# A minibinder against an Actinomycetes flavin reductase like protein

A leucine on a helix near the target's N-terminus stands out in this site, with side chains from two binder helices gathered around it. The target is a flavin reductase like domain-containing protein from Actinomycetes, and its partner is a 90-residue minibinder. All structures here are computed, and their effects on binding are predictions that no experiment has checked.

Target sequence: MNTDPSAQRPDPDVAPAGAAPDVAPLRFRQVMGRFATGVAVVTTVADGVDHGMTVNAFTSVSLEPPLVLFCVDRTARFHDMVLDSGLWAVSVLTEGMRDVSRWFATRGHRVDGRLRAWGHRRGAATGAVIFTGAVAALECRTYAVHDGGDHSIVVGEVLDLDTPDPSGKPLLYYEGEYRGISWA

Starting binder sequence: MSKEVREEIKWIEGDKELKELLEEAIEVAKEEIEDPEEAEEVLYKFLESLVIVVKKYRRKGKSEEEVKEQVAEALRFFIREVKNGMYYMV

A model of the two together, with the target as the first chain:
């Protein structure tokens, strides 16, 4: 048996300086793809121009104050636009909105190129586009922004919310594939 | 393209199933990603990730069949993401 009375606790570990994580981005995406999510489009207005981006890294954070967050790649054009604006909306997509999701997941695609094809309104609190058929809609102002490595974590205080289509079935994302929900 | 990526491509092309999946991945990237330079970058980053995964499995002593299955699943996952426009999602 260990003759040392302080038989081990793990040493307080400092990760070796310069050690790279042994987690490839591909593997990270594969494993995280098994965490089923909804799909949303975050929209904002910057300098009178609409911008949008598809996210699935979206969650509630707090009830008081009412907070949500999403994550945005620092290299995406939307990153600087949403942070400059400080006001944004979230449309949680219905399963019939795969085309909306694909459009705003593609870099360089503009909101105003598609507004004629999709029903929408302006949020009264933010001026941002809200898609009419969304299963849920929120309007937010930026509450805090945190470093998330190659992404920013954008926390928003919810100014208003709604269920534009209360009977709608959500669009899901699982294993790199769009999915629908089955009612039990 | 790095030497490691080229070596992994050669290994993939030596297996009929993996070769067909790689060919499909390249075709899908070119078809679905409008900007050819972006398509090439997305594909290259994916292949770099594959190198890391294969090296990790080999270090752990995984069988050739286990390595092959992981590469096949990675290729199928990439194809799905690109077809759905979701290749930048976290």
């Amino acid at each position: 048996m260990n003759t040392d009375p302080s038989a081990q606790r793990p040493d307080p570990d400092v990760a070796p300086a310069g050690a790279a994580p042994d987690v490839a981005p591909l593997r990270f995406r594969q494993v995280m793809g098994r965490f089923a999510t909804g799909v949303a489009v975050v929209t904002t207005v910057a300098d009178g121009v609409d911008h949008g981006m598809t996210v699935n890294a979206f969650t509630s954070v707090s009830l008081e104050p009412p907070l949500v967050l999403f994550c945005v790649d620092r290299t995406a054009r939307f990153h600087d636009m949403v942070l400059d604006s400080g006001l944004w909306a979230v449309s949680v997509l219905t399963e019939g909105m795969r085309d909306v999701s694909r459009w705003f997941a593609t870099r360089g695609h503009r909101v105003d190129g598609r507004l004629r094809a999709w029903g929408h309104r302006r949020g009264a609190a933010t001026g941002a586009v809200i898609f009419t058929g969304a299963v849920a809609a929120l309007e937010c102002r930026t509450y805090a922004v945190h470093d998330g490595g190659d992404h920013s974590i954008v926390v928003g205080e919810v100014l208003d919310l709604d269920t534009p289509d209360p009977s709608g079935k959500p669009l899901l994302y699982y294993e790199g594939e769009y999915r629908g929900i089955s009612w039990a | 393209m790095s030497k490691e990526v080229r070596e992994e491509i050669k290994w993939i092309e030596g297996d009929k199933e993996l070769k067909e999946l790689l060919e499909e991945a390249i075709e899908v990237a070119k078809e679905e990603i409008e900007d050819p330079e972006e398509a090439e970058e997305v594909l290259y980053k994916f292949l770099e990730s594959l190198v890391i995964v294969v090296k990790k499995y080999r270090r752990k002593g995984k069988s050739e069949e286990e390595v092959k299955e992981q590469v096949a699943e990675a290729l199928r996952f990439f194809i799905r993401e690109v077809k759905n426009g979701m290749y930048y999602m976290v």

Each candidate makes one replacement in the incumbent, the best design so far, and is compared with it.

## The loop after helix 2 and the face of helix 4

Glu34Asn seems, in the model, to help binding. In the loop after binder helix 2, Glu34 only grazes target His109, and Asn34 has no lasting target contact. The replacement shortens the side chain and removes a negative charge, but the contacts do not explain the gain. This candidate becomes the incumbent.

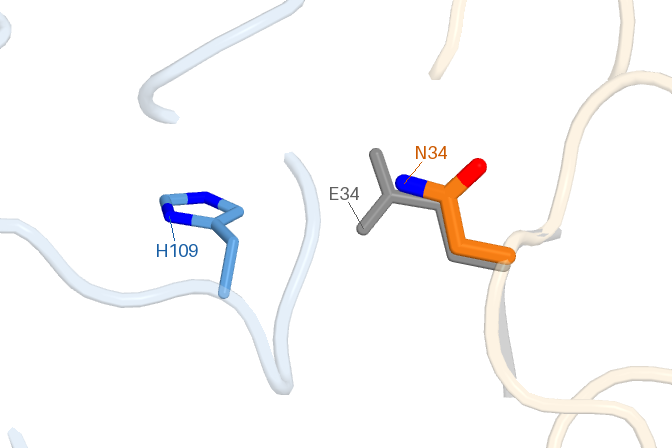
Glu34Asn near target His109, with the old side chain in gray, the new one in orange and the target in blue. The close-ups each come from a single predicted structure, whose polar contacts are dashed; the text counts only contacts that most of the models share.

Ala74Leu improves predicted target engagement over the incumbent. On binder helix 4, Ala74 rests against target Leu26, the leucine at the heart of the site. Leu74 keeps that contact and reaches target Gln30, while binder Phe77 now also meets Leu26. The larger hydrophobic side chain probably fills space that alanine leaves open. Leu74 is carried forward with Asn34.

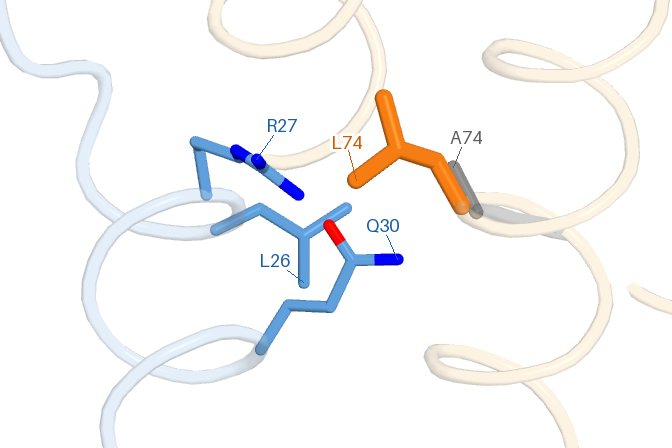
Ala74Leu beside target Leu26, Arg27 and Gln30.

With Asn84Trp, predicted binding goes down. Asn84, at the end of binder helix 4, hydrogen-bonds to the backbone of target Gly176, and both lies against target Tyr178 and bonds to it through its own backbone. Trp84 touches target Arg102, Glu177 and Tyr178 and bonds to Glu177, but loses both original hydrogen bonds. Among other shifts, binder Met86 leaves target Thr54 and Tyr178. The bulky ring appears to disturb a close polar fit, and Asn84 stays.

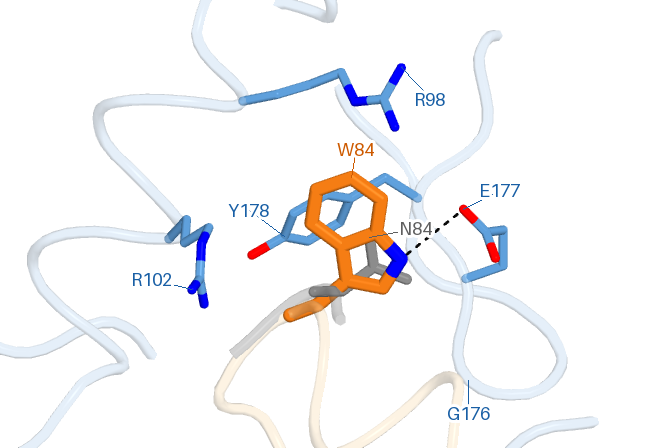
Asn84Trp among target Arg102, Gly176, Glu177 and Tyr178.

## The polar end of helix 3 and the turn out of helix 4

The binder with Lys56Asn is expected to bind about as avidly as the incumbent. Either residue at this helix 3 position hydrogen-bonds to the backbone of target Asp22, which suggests that the contact needs no positive charge. Lys56 is retained.

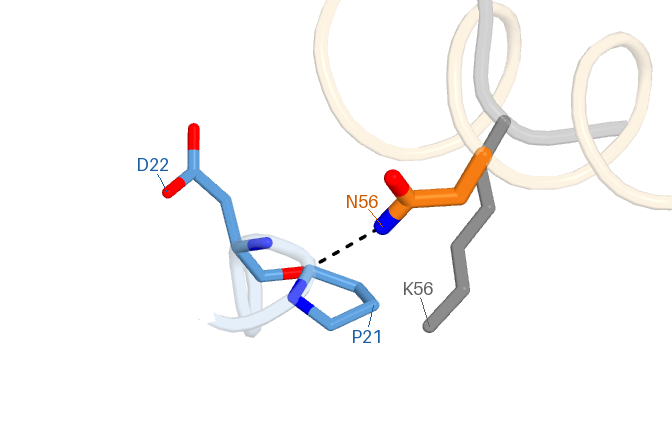
Lys56Asn next to target Pro21 and Asp22.

Gly85Pro appears to hurt binding in the prediction. Binder Gly85, just past helix 4, only brushes target Arg102, Ala105 and Thr106. Proline sits against the first two and adds a backbone hydrogen bond to target Tyr178. However, binder Asn84 trades its original hydrogen bonds for others, and binder Met86 loses its packing against Tyr178. Proline's restricted backbone may reshape the turn at its neighbours' expense. Gly85 stays.

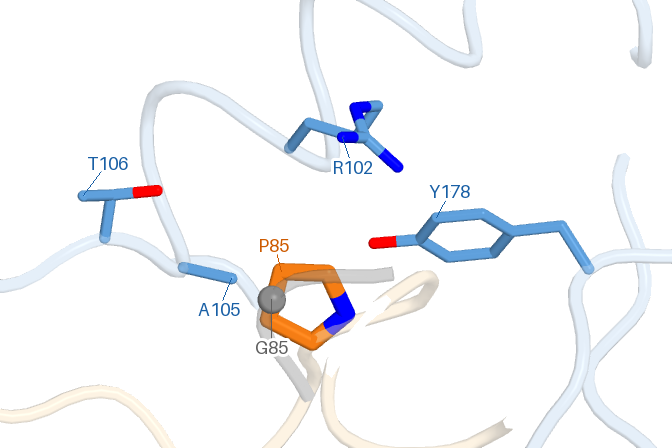
Gly85Pro with target Arg102, Ala105, Thr106 and Tyr178.

Arg59Asn leaves modelled engagement comparable to the incumbent's. Arg59 on binder helix 3 forms a salt bridge with target Asp22, whereas asparagine finds no stable partner. Elsewhere, binder Phe78 picks up target Leu26. The bridge may be worth little, as is common for ion pairs exposed to water. The replacement is not kept.

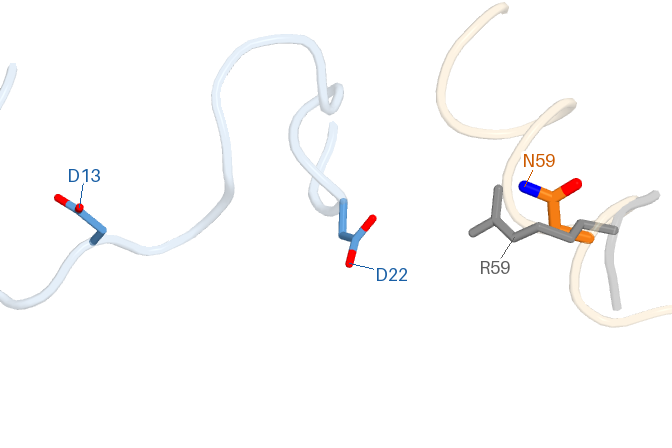
Arg59Asn with target Asp13 and Asp22.

## The far end of helix 4 and the tail

Predicted binding falls with Arg80His. On binder helix 4, Arg80 hydrogen-bonds to the backbone of target Glu175. Histidine instead touches and bonds to target Glu177, and binder Phe78 again meets target Leu26. A long, positively charged side chain plausibly suits this acidic stretch better than a short, mostly neutral ring. Arg80 remains.

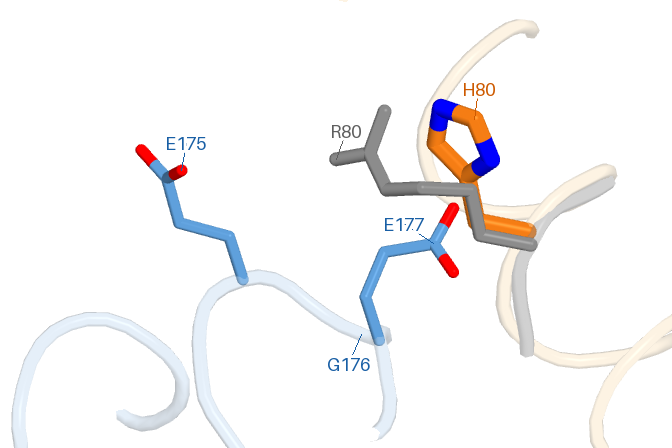
Arg80His alongside target Glu175, Gly176 and Glu177.

The Met89Phe candidate is predicted to bind less avidly than the incumbent. In the binder's tail, Met89 nestles against target Thr54 and Ala105. Phenylalanine gives up both and merely skims target Arg29 and Asn56, while binder Tyr87 loses target Thr106. New contacts from binder Phe78 to target Leu26 and binder Glu81 to target Tyr173 do not make up the difference. Flexible methionine likely fits where a rigid ring cannot, and it stays.

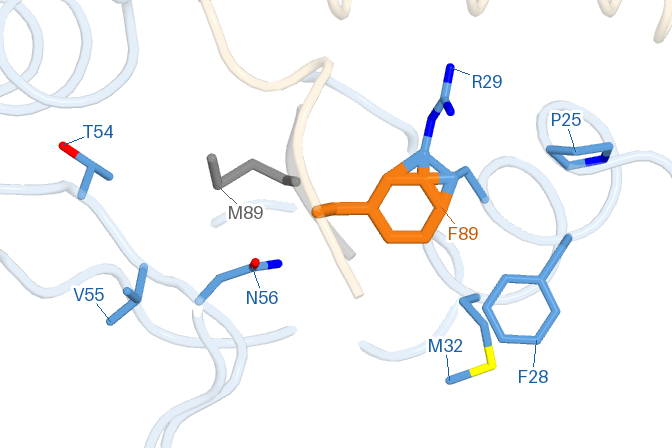
Met89Phe amid target residues including Arg29, Thr54 and Asn56.

Lys83Glu seems not to matter for computed binding. This helix 4 position hydrogen-bonds to target Arg102 through its backbone, and the bond survives the charge reversal. The incumbent keeps Lys83.

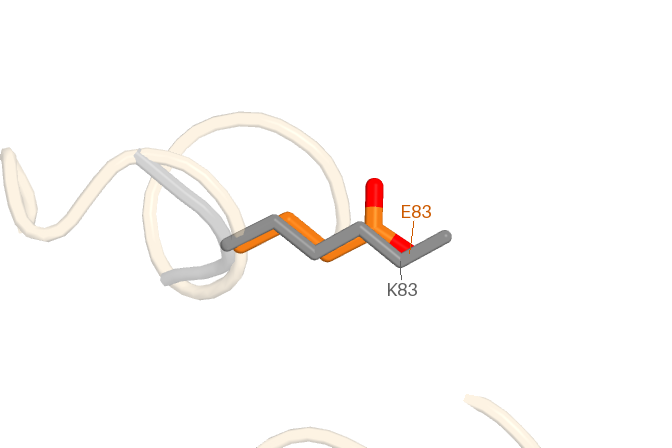
Lys83Glu, with no target residue near enough to draw.

With Lys83Arg, predicted engagement is on a par with the incumbent's. The same backbone bond to target Arg102 persists. Since lysine, glutamate and arginine fare alike, the side chain probably contributes little, and Lys83 is left in place.

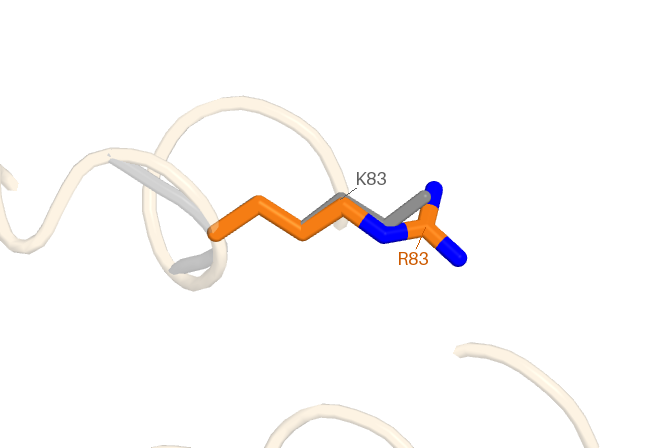
Lys83Arg, with no target residue within drawing distance.

## Around the target's Leu26 helix

Modelled binding stays put with Gln70Leu. Gln70 on binder helix 4 hydrogen-bonds to target Gln30, while leucine makes only glancing contact with target Arg27 and Gln30. Binder Leu74 gains packing against Arg27. Either the hydrogen bond is worth little or the new packing offsets its loss. Gln70 is retained.

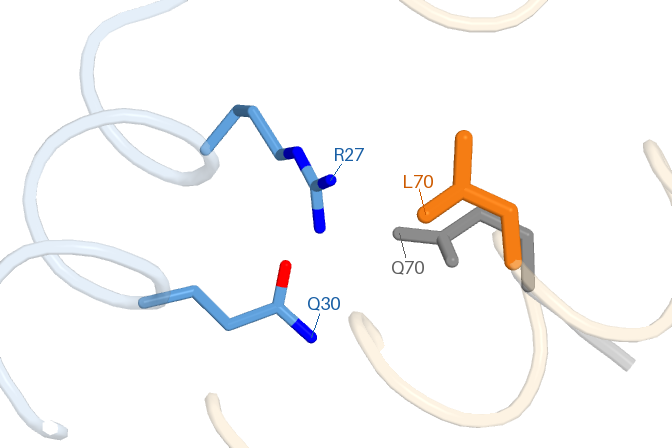
Gln70Leu near target Arg27 and Gln30.

The binder with Phe46Ala is expected to bind more avidly than the incumbent. Phe46 on binder helix 3 presses against target Leu26, which alanine hardly reaches. Meanwhile binder Leu74 gains target Arg27, and binder Phe78 gains Leu26. Removing the ring may relieve crowding and let helix 4 settle against the target. Each new contact also appears in candidates that bring no gain, however, so neither explains the result alone. Ala46 joins Asn34 and Leu74 in the incumbent.

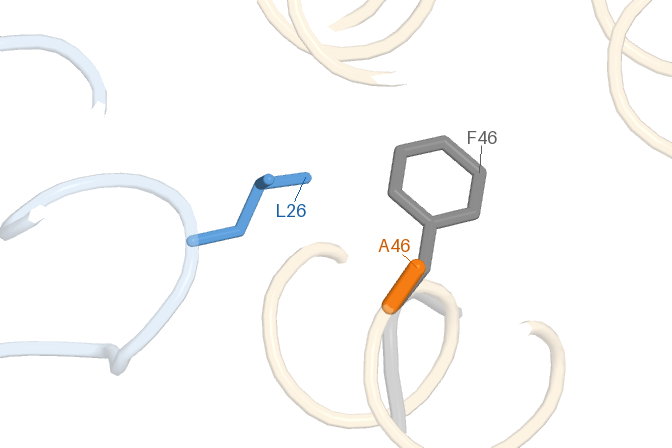
Phe46Ala beside target Leu26.

## The margins of helices 3 and 4

Arg59Asn, now made alongside Ala46, appears to make no real difference to predicted binding. The salt bridge to target Asp22 again disappears, and binder Arg80 stops packing against target Glu177. The same outcome in two backgrounds supports the inference that the bridge is dispensable. Arg59 stays.

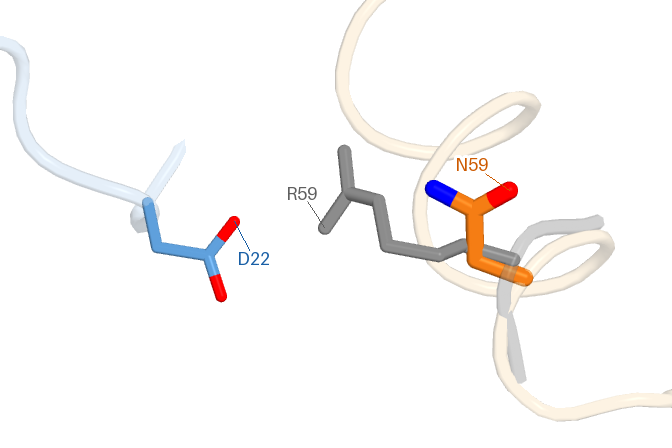
Arg59Asn next to target Asp22.

Pro36Lys gives computed engagement comparable to the incumbent's. At the start of binder helix 3, neither proline nor lysine keeps up any contact with the target, which fits the lack of effect. The incumbent is unchanged.

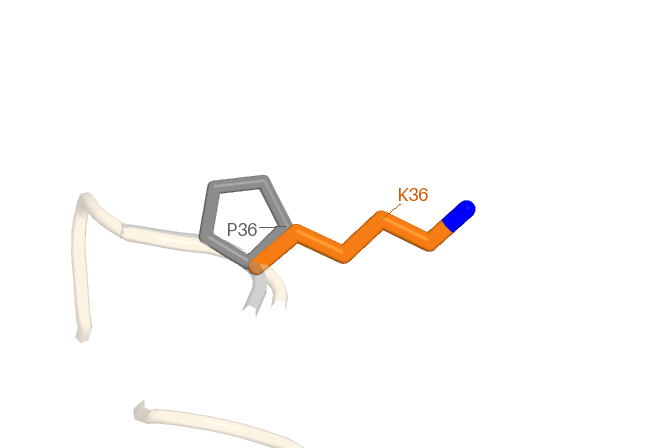
Pro36Lys, with no target residue close enough to show.

With Val67Thr, predicted binding holds level. Neither valine nor the similarly shaped, more polar threonine steadily touches the target from this helix 4 position. Binder Arg80 loses its packing against target Glu177, at no evident cost. Val67 is kept.

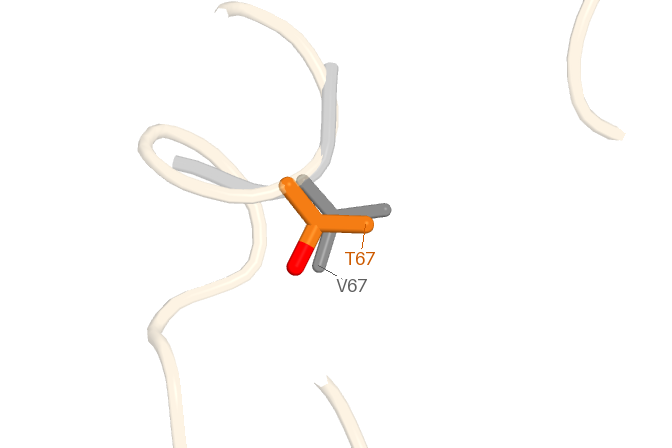
Val67Thr, with no target residue near enough to appear.

## The whole interface

The best design of the series carries Glu34Asn, Phe46Ala and Ala74Leu. It is predicted to bind far better than the starting binder, and its interface is modelled with confidence.

Final binder sequence: MSKEVREEIKWIEGDKELKELLEEAIEVAKEEINDPEEAEEVLYKALESLVIVVKKYRRKGKSEEEVKEQVAELLRFFIREVKNGMYYMV

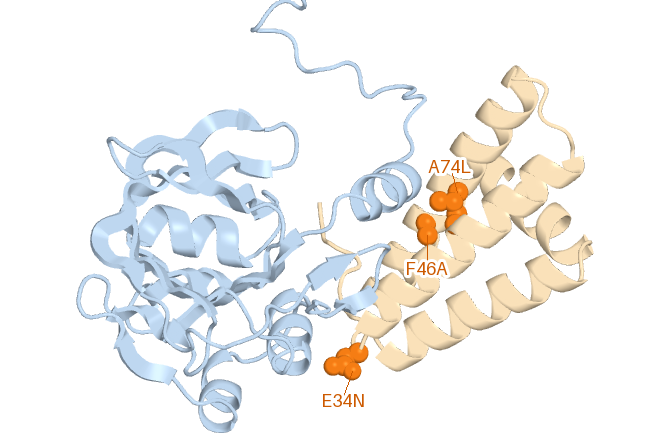
The final complex, with the target in pale blue, the binder in pale orange and the side chains that differ from the start as orange spheres.

The predictions favor well-fitted hydrophobic packing around target Leu26, with leucine preferred to alanine at binder position 74 and alanine preferred to phenylalanine at 46. Binder Ser49, Phe77 and Phe78 complete this patch, while binder Glu81 and Glu32 form salt bridges with target Arg29 and Arg102 respectively, though no candidate tests these residues. Asparagine is favored over glutamate at binder position 34, for reasons that remain unclear.

Along target Glu175 to Tyr178, the models favor side chains that hydrogen-bond to the target backbone, namely the binder's long Arg80 and compact Asn84. Beyond them, flexible Gly85 and Met89 appear to help the tail lie against the target. Binder positions 36, 56, 59, 67, 70 and 83 tolerate the replacements tried. The predictions argue against histidine at 80, tryptophan at 84, proline at 85 and phenylalanine at 89, each of which puts a ring in this region and gives up existing contacts.